# Shaping a nanobody against an ApeI dehydratase-like domain

A tryptophan on a short helix is the landmark of this binding site. Nearby lies a longer helix that mixes acidic and hydrophobic side chains, flanked by strands. The target is an ApeI dehydratase-like domain-containing protein from Desulfobulbaceae, and the binder is a nanobody of 121 residues.

Target sequence: MTLRHTVSSLATNMVGKICIPEDSPWFNGHFPDEPIFPGIAQIELACDLIADELQVPLQLIRLSRVKFKKIVRPGEILDIRATCGNKENSYTFTIMSEGRETCSGMIILQPSTTTSQSP

Starting nanobody: QVQLVESGGGSVQAGGSLRLSCAASGVTDRIYMMGWFRQAPGKQREFVAAIFRVVPATYYADSVKGRFTITRDNAKNTMYLQMDSLKPEDTAVYYCNAEIRISSFDYQTYWGQGTQVTVSS

Computed backbone of the complex, before any changes:
Amino acid sequence: MTLRHTVSSLATNMVGKICIPEDSPWFNGHFPDEPIFPGIAQIELACDLIADELQVPLQLIRLSRVKFKKIVRPGEILDIRATCGNKENSYTFTIMSEGRETCSGMIILQPSTTTSQSP
Amino acid sequence: QVQLVESGGGSVQAGGSLRLSCAASGVTDRIYMMGWFRQAPGKQREFVAAIFRVVPATYYADSVKGRFTITRDNAKNTMYLQMDSLKPEDTAVYYCNAEIRISSFDYQTYWGQGTQVTVSS
């Protein structure tokens, strides 16, 4: 069965917004001299946005062209945008905060079936 | 609503090992990250380790790298912390943490009640 040949061919502009709480565990004790929200956590949030839009569990297959341009600190609001890429299961994402890009890149995600798959 | 229950704490001599578990129940399909934090008496709570749901990545505090290993069993909604080569400085109450997606626009943090780890010389 090839779900990838039907609705997923439509371009979708997936948008999300999240406030990074000042009491988030990422800021306390993780980076004690400079509290920051890690880049890999930003990537997970982008993946979560896509998974919520598609309403299926997803598995990360590949990252590429990942750029981190701005440190994210407590209380910042992240604007997350993702769009379908040119290839099946491919997405691009951009995260903005305070009018500046914090993170961007390309992700390949695969629906997680009930079959066992290891990362 | 998520409930987190830690187990596996106890006393061990320096150089020994312990394995902590954190079982999550409730709306667990929205947990995007789980982690361990610890707090020694009179000190601030500090990060120990974290593991993500979709991204196959783990994160460790510098003080535990190479000695601690975090894993998860998504089918059981349980996270584990294998602690090897324990030192007296690892003595603390260890807290399980989960961050969940309330909506596509909001996330919330949950904490367990903690489990004591004591490492004697």

All structures here are predicted, and every binding outcome comes from scoring a modelled interface, not from measurement. Numbering runs sequentially along each chain and follows no antibody scheme.

At the start, the binder's CDR2 lies against target Trp26, Ile40, Glu44 and Leu60, CDR1 reaches Trp26, Leu45 and Asp48, and CDR3 meets Lys17, Ile18 and Asp52. Each variant is built on, and compared with, the best design so far, called the reference. Mutated residues always belong to the binder, and the partners they touch belong to the target.

## 1. S104T

Ser104 in CDR3 only grazes target Gly16, Lys17 and Asp52. With threonine there, predicted binding is weaker, and the starting design remains the reference. The variant has no reliable pose, so contacts cannot explain the cost of one added methyl group.

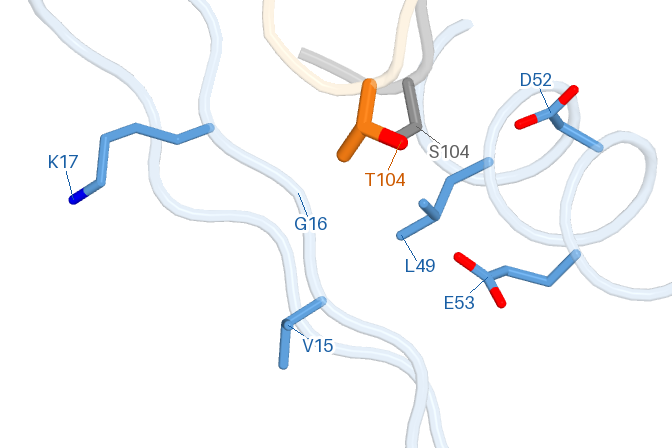
S104T beside target Gly16, Lys17 and Asp52, with the old side chain gray, the new one orange and target residues blue. Here and below, any dashes link polar atoms that lie close in one sampled model; the description keeps to bonds found in a majority of the models.

## 2. F52S and Y59F

In CDR2, Phe52 rests against target Trp26, Ile40, Ala41 and Glu44, and Tyr59 against Trp26, His30, Pro38 and Ile40. Predicted affinity falls sharply, and the pair is dropped. No dependable pose emerges. Losing the ring at 52 plausibly strips cover from a hydrophobic patch, although the missing hydroxyl at 59 may contribute.

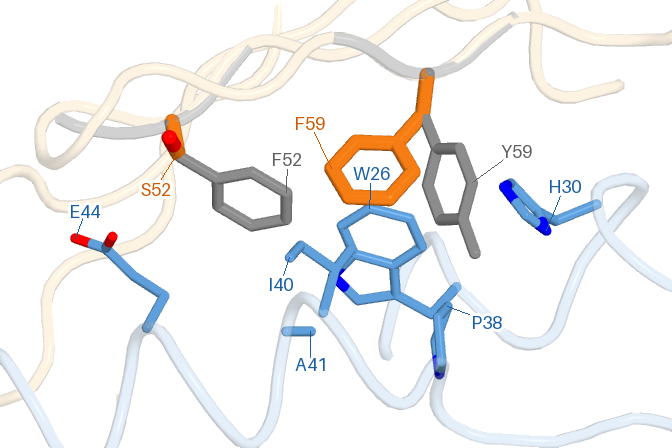
F52S and Y59F, laid onto the earlier pose, near target Trp26, Pro38, Ile40 and Glu44.

## 3. D106Q

Asp106 in CDR3 has no lasting partner on the target. The glutamine variant ranks about level, so the reference stands. Gln106 finds no partner either, though the pose shifts and binder Tyr32 stops packing against target Asp48. The charge at 106 seems to matter little.

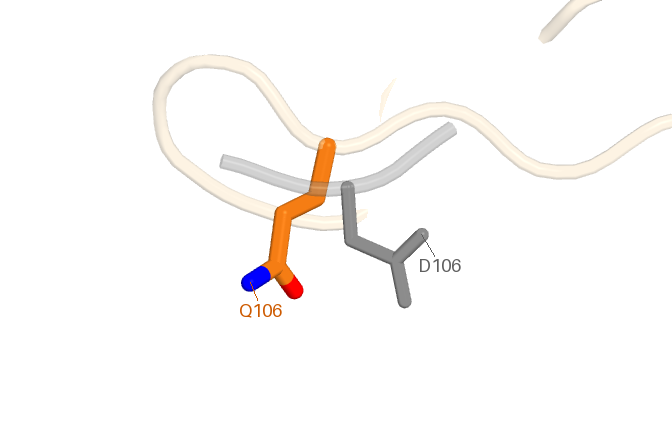
D106Q, with the old binder laid onto the new pose and no target residue near enough to draw.

## 4. D29N and F105T

Asp29 in CDR1 makes no consistent contact, while Phe105 in CDR3 lies on target Gly16 and Lys17. Predicted binding is stronger, and this variant becomes the reference.

Asn29 remains unengaged, and Thr105 keeps only Lys17. Binder Arg53 gains a backbone hydrogen bond to target Glu44, while binder Tyr59 leaves Pro38. Removing a negative charge may help near an acidic surface, but neither mutation can be credited alone.

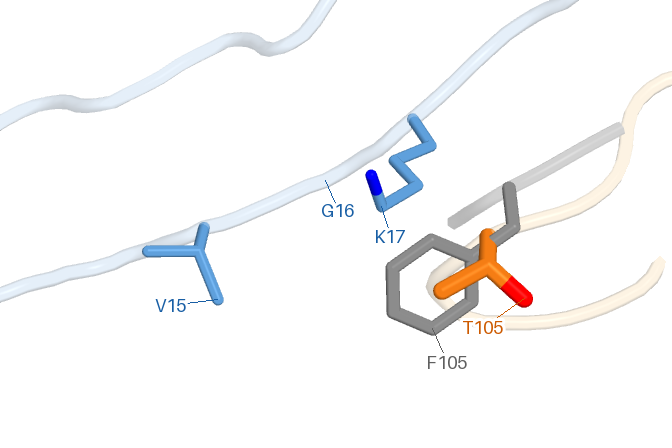
F105T beside target Val15, Gly16 and Lys17.

## 5. Y32R and R101P

Tyr32 in CDR1 covers target Glu44, Leu45 and Asp48, and Arg101 in CDR3 forms salt bridges with Asp48 and Asp52. Predicted affinity holds steady, and neither mutation is kept. Pro101 disengages, but Arg32 takes over both salt bridges and packs against Leu45. The acidic pair can apparently be served from either loop.

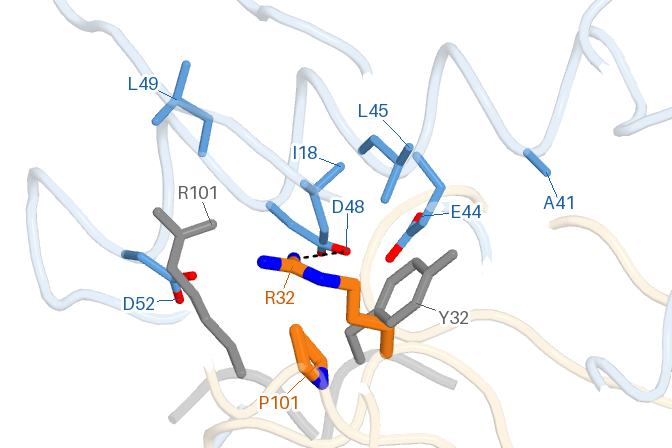
Y32R and R101P around target Leu45, Asp48 and Asp52.

## 6. T109S

Thr109 in CDR3 has no regular contact with the target. Serine is equivalent by the score and is not adopted. It brushes target Pro25, and binder Val54 picks up packing against Leu60. The threonine's methyl group probably contributes little in this pose.

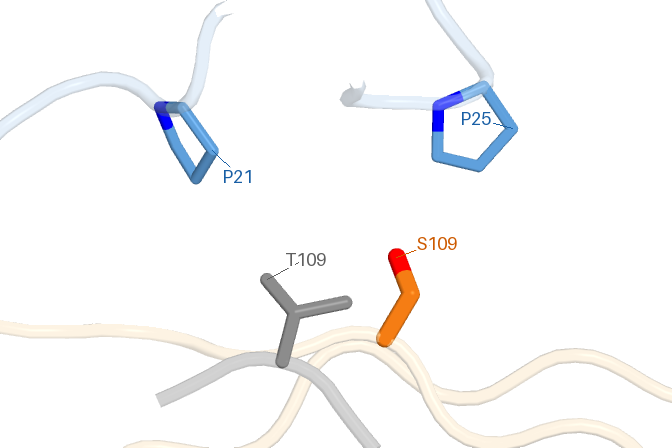
T109S near target Pro21 and Pro25.

## 7. F52P and Y107F

Phe52 spans target Trp26, Ile40, Ala41 and Glu44. Tyr107 in CDR3 sits on Ile18 and Leu45 and hydrogen-bonds to Asp48. The variant ranks lower and is set aside.

Pro52 retains only Glu44 from that patch, and Phe107 keeps its packing but cannot make the hydrogen bond. The backbone at binder positions 52 to 54 now bonds to Gln117 in the target's tail. That seems a poor trade for an aromatic ring's coverage, though either mutation could carry the cost.

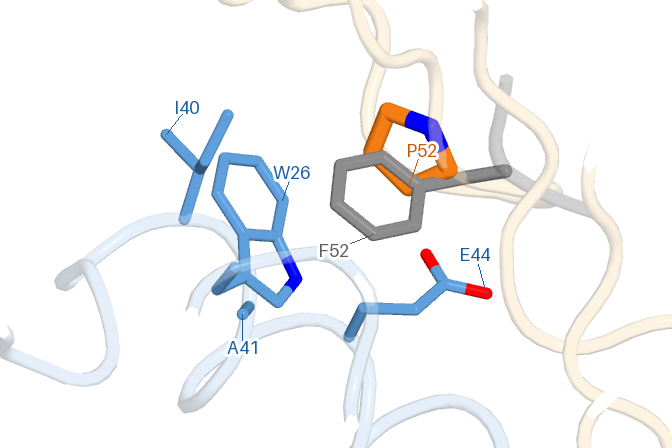
F52P facing target Trp26, Ile40, Ala41 and Glu44.

## 8. F52Y, V54I, E99L and Y107L

Phe52 and Tyr107 start with the contacts just described. Val54 in CDR2 touches target Cys47 and Gln59 and bonds to Glu44 through its backbone, while Glu99 in CDR3 skims Ser24 and Pro25. Predicted affinity rises greatly, and all four mutations enter the reference.

The pose shifts. Ile54 keeps the Glu44 bond, packs against Glu44, Cys47, Asp48, Gln59 and Leu60, and forms a backbone-to-backbone hydrogen bond with Leu60. Tyr52 covers Ile40, Ala41 and Glu44, Leu107 meets Ile18 and Pro21, and Leu99 grazes Pro21 and Trp26. Binder Arg30 and Tyr32 gain polar bonds to Asp48, and binder Phe37 reaches Trp26. A fuller fit at 54 and one less acidic group are plausible contributors, but no mutation is isolated.

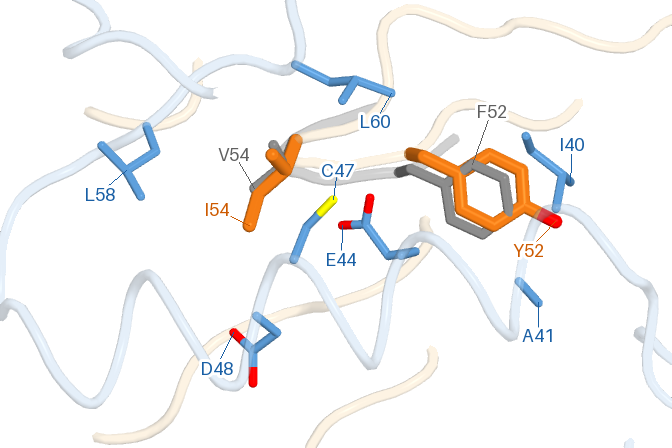
V54I and F52Y among target Ile40, Glu44, Cys47, Asp48 and Leu60.

## 9. R30G, M33P, P56G and Q108A

In CDR1, Arg30 pairs with target Asp48 and Asp52, and Met33 touches Trp26. Pro56 in CDR2 lies on Leu60, while Gln108 in CDR3 is unengaged. Predicted binding is essentially unchanged, so the reference stays.

Pro33 still meets Trp26, but Gly30 only skims Asp48, and Gly56 and Ala108 have no stable partners. Binder Ile54 also loses its packing on Leu60. Arg30's salt bridges look dispensable, perhaps because other arginines remain near the acidic pair.

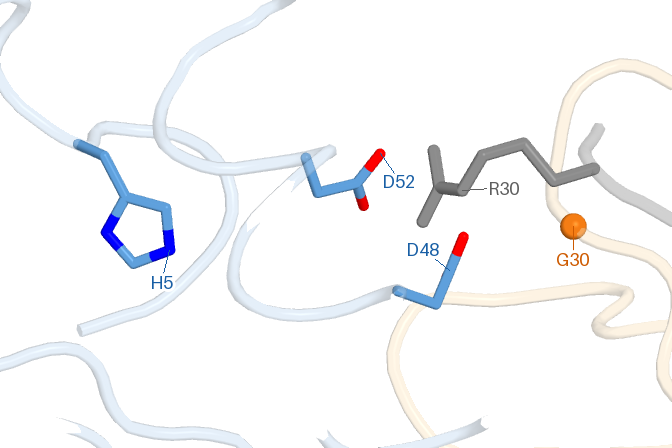
R30G near target His5, Asp48 and Asp52.

## 10. I54V and V55N

Ile54 reaches from target Glu44 and Cys47 across to Leu60. Val55 nestles among Ile40, Ile43, Glu44 and Leu60, its backbone bonded to Glu44. This pair is predicted to diminish binding severely and is discarded.

In the shifted pose, Asn55 has no steady contact, and Val54 touches only Ile40 and Glu44. Since valine at 54 served in earlier references, suspicion falls more on placing a polar amide in a hydrophobic pocket.

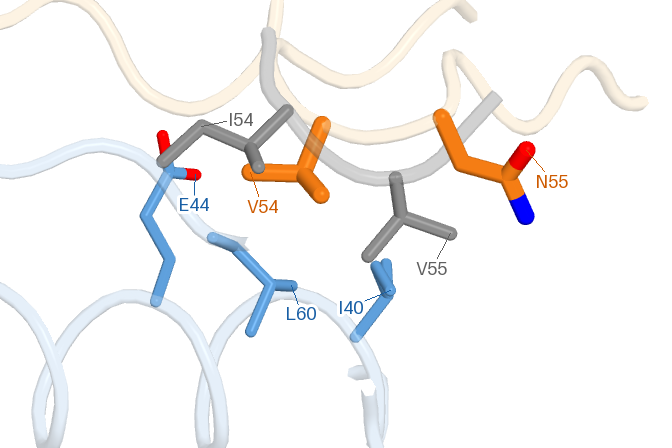
I54V and V55N with target Ile40, Glu44 and Leu60, the old binder laid onto the new pose.

## 11. R53Y and L107W

Arg53 in CDR2 makes a salt bridge with target Asp48 and a backbone bond to Glu44, and Leu107 lies on Ile18 and Pro21. The variant is inferior by the score, leaving the reference in place.

Trp107 adds packing on Leu45 and a hydrogen bond to the Cys19 backbone. Tyr53 keeps the Glu44 bond but loses the salt bridge, and binder Tyr32 and Ile54 also leave Asp48. Those losses may outweigh the tryptophan's gains.

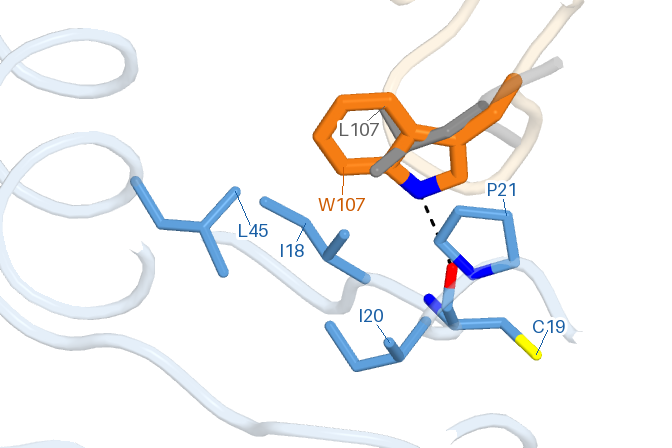
L107W beside target Ile18, Cys19, Pro21 and Leu45.

## 12. R53P and A57S

Arg53 holds target Glu44 and Asp48, whereas Ala57 in CDR2 just brushes Ile40. Predicted binding is much weaker, and the pair is not retained.

Ser57 behaves like the alanine. Pro53 merely packs against Glu44, lacking both a charge and a backbone NH to donate, and binder Ile54 and Pro56 lose their packing on Leu60. Proline is the likelier cause, since it removes two polar links and constrains the loop.

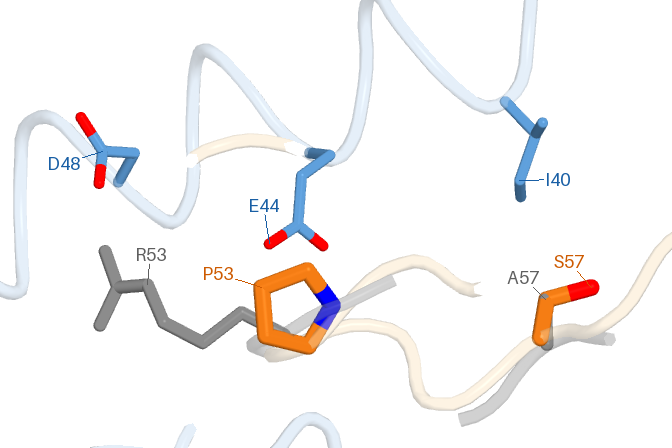
R53P and A57S near target Ile40, Glu44 and Asp48.

## 13. R30F and I54R

Arg30 bridges to target Asp48 and Asp52, and Ile54 fills the space between Cys47 and Leu60. The variant ranks far lower and goes no further.

Phe30 rests on Asp52. Arg54 gains a salt bridge with Asp48 and a bond to the Leu58 backbone, but gives up Gln59 and Leu60, while binder Arg53 loses its Glu44 bond. Because variant 9 tolerates losing Arg30, the long, charged residue at 54 is the stronger suspect.

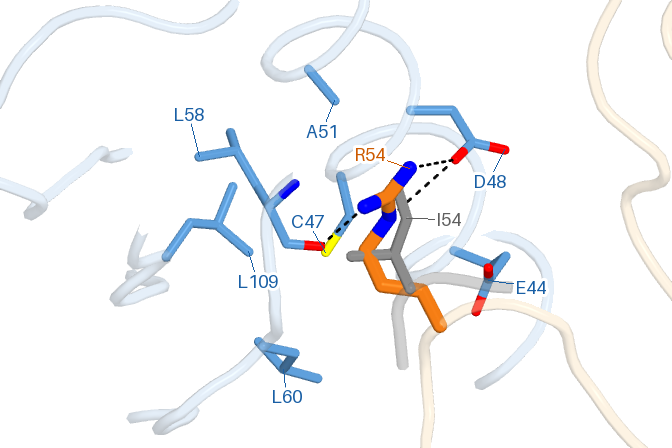
I54R among target Glu44, Cys47, Asp48, Leu58 and Leu60.

## 14. R53G and L107F

Arg53 engages target Glu44 and Asp48, and Leu107 contacts Ile18 and Pro21. Predicted affinity falls steeply, so the reference is unchanged.

Gly53 preserves only the backbone bond, and Phe107 sits on Ile18, Leu45 and Asp48. Binder Ile54 loses its backbone pairing with Leu60. The missing salt bridge and a more flexible CDR2 could explain this, though the ring at 107 may share responsibility.

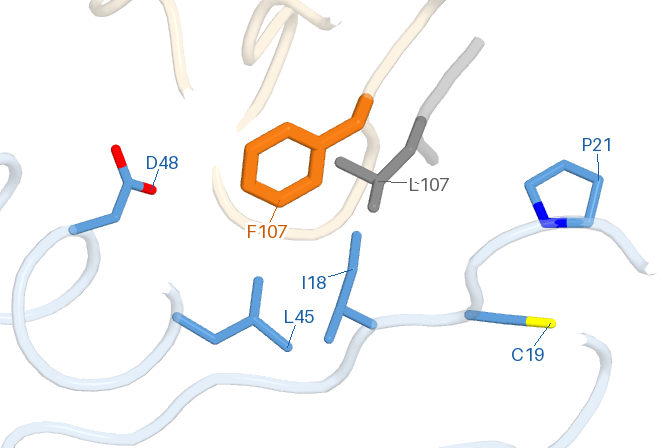
L107F near target Ile18, Pro21, Leu45 and Asp48.

## 15. V55D

Val55 occupies the pocket formed by target Ile40, Ile43, Glu44 and Leu60. Aspartate makes predicted binding far weaker and is rejected.

Asp55 has no persistent contact, the pose moves, and binder Tyr52 and Ile54 lose part of their packing. This single mutation isolates the position. A carboxylate is probably costly to bury among hydrophobic side chains, especially beside the negative Glu44.

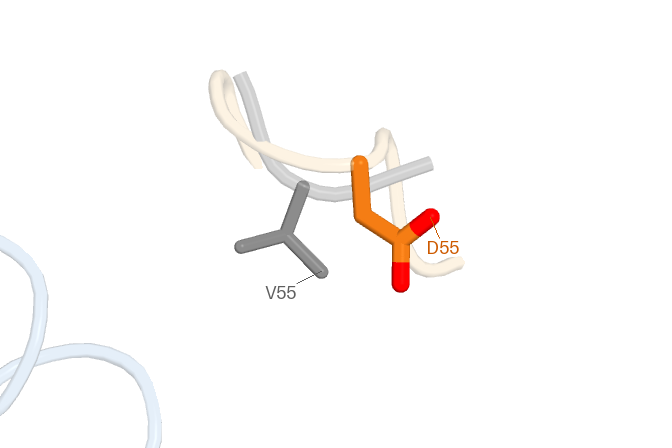
V55D, with the old binder laid onto the new pose and no target residue within drawing range.

## 16. Y32F, V55Y, Y59R and D106N

Tyr32 packs against target Leu45 and Asp48 and hydrogen-bonds to the latter. Val55 sits in its pocket, Tyr59 touches Ile40, and Asp106 grazes Cys19. Together the mutations are predicted to diminish binding, and none is kept.

Phe32 moves onto Ala41, Glu44 and Leu45, Arg59 disengages, and Asn106 changes little. Tyr55 stays in the pocket and reaches Leu63, but binder Ile54 loses its backbone pairing with Leu60. The larger ring may push the loop outward, though four simultaneous changes leave the cause open.

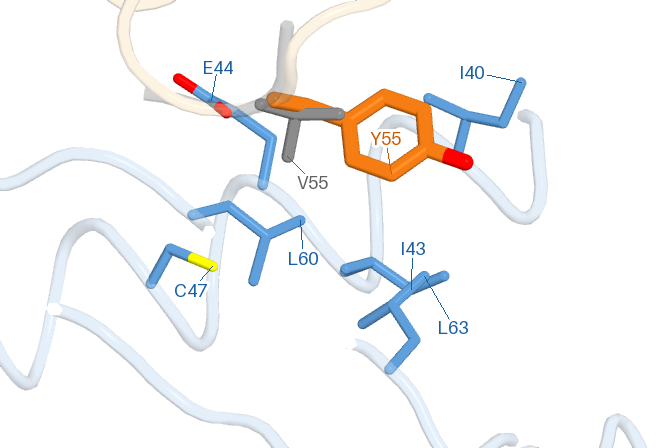
V55Y among target Ile40, Ile43, Glu44, Leu60 and Leu63.

## 17. Y32L

Tyr32 lies over target Leu45, with a hydrogen bond to Asp48. Leucine is predicted to boost binding, and the variant becomes the reference.

Leu32 packs against Glu44, Leu45 and Asp48. Binder Leu107 gains target Phe37, while binder Thr105 stops packing on Lys17. The hydroxyl is evidently unnecessary, and a compact aliphatic side chain probably fits this helix face better.

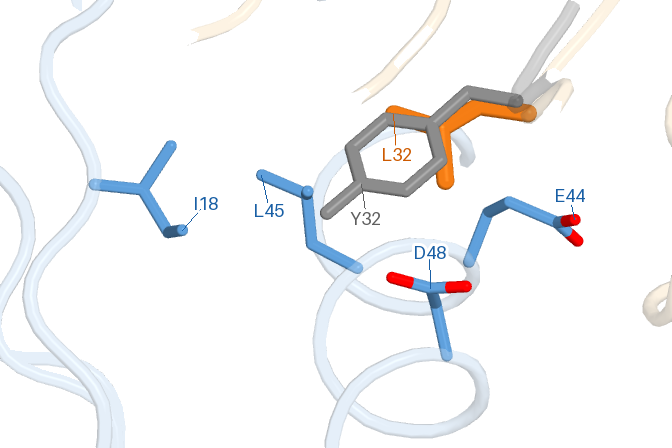
Y32L against target Ile18, Glu44, Leu45 and Asp48.

## 18. R30N, Y52W, R53S and L99M

Arg30 packs against target Asp48, and Tyr52 covers Ile40, Ala41 and Glu44. Arg53 bonds to Glu44 and Asp48, while Leu99 skims target Trp26 and Phe37. The variant ranks lower and is not carried forward.

Trp52 and Met99 reproduce the old contacts, and Asn30 hydrogen-bonds to Asp48. Ser53 makes backbone bonds to Glu44 and Gln59 but no salt bridge, and binder Thr109 leaves Ser24 and Pro25. Removing two positive charges near the acidic helix is a plausible cause.

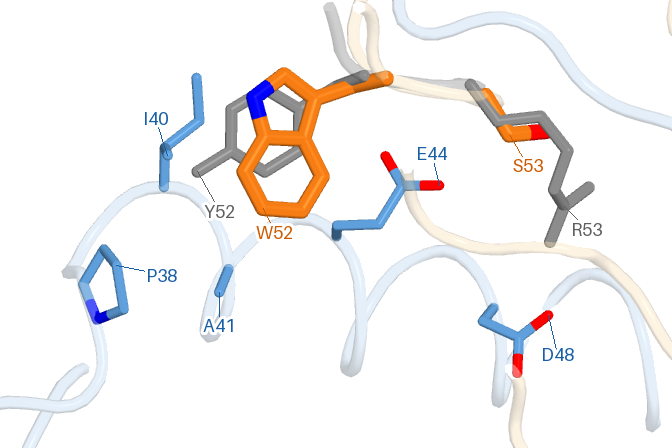
Y52W and R53S near target Ile40, Ala41, Glu44 and Asp48.

## 19. T58I and T109D

Thr58 in CDR2 has no steady partner, and Thr109 now lies on target Ser24 and Pro25. The variant is comparable by the score, so the reference stands. Ile58 stays unengaged and Asp109 keeps Pro25, while binder Leu99 gains Trp26 and binder Arg30 leaves Asp48. Both mutated positions appear peripheral.

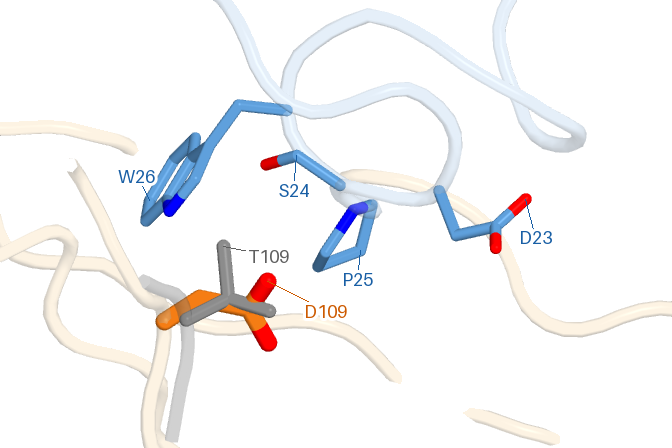
T109D beside target Asp23, Ser24, Pro25 and Trp26.

## The final design

Variant 17 is the best overall, carrying D29N, Y32L, F52Y, V54I, E99L, F105T and Y107L. Its modelled interface is confident, and its predicted binding is far stronger than that of the starting design.

Final sequence: QVQLVESGGGSVQAGGSLRLSCAASGVTNRILMMGWFRQAPGKQREFVAAIYRIVPATYYADSVKGRFTITRDNAKNTMYLQMDSLKPEDTAVYYCNALIRISSTDLQTYWGQGTQVTVSS

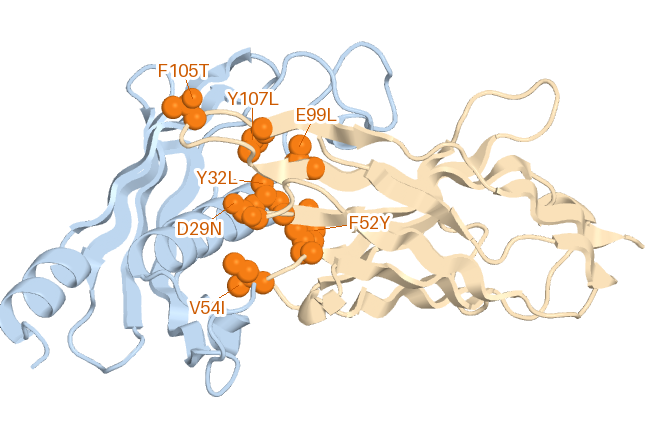
The final complex, with the target pale blue, the binder pale orange and side chains that differ from the start as orange spheres.

## What this target wants

The predictions favor an interface centered on CDR2, with the backbone of binder residues 53 to 55 hydrogen-bonded to target Glu44. They favor an aromatic ring at 52 over target Ile40 and Ala41, and arginine at 53 to pair with Asp48. Position 54 suits isoleucine, which packs between target Cys47 and Leu60, and position 55 suits a small hydrophobic residue such as valine beside Ile43. Of these four preferences, only the one at 55 is tested by a lone mutation.

Around this core, the models favor leucine at binder position 32 against target Leu45. The best design also sets Leu107 against target Ile18 and Pro21, pairs Arg101 with Asp48 and Asp52, and surrounds target Pro25 and Trp26 with binder Met33, Phe37, Phe47, Ala50 and Trp111. Binder positions 58, 106, 108 and 109 appear tolerant.

The predictions argue against polar or acidic residues at 55, arginine at 54, loss of the ring at 52, and threonine at 104. Every variant that replaces Arg53 also ranks lower, though always with other mutations present. New contacts elsewhere do not appear to compensate for disturbing CDR2.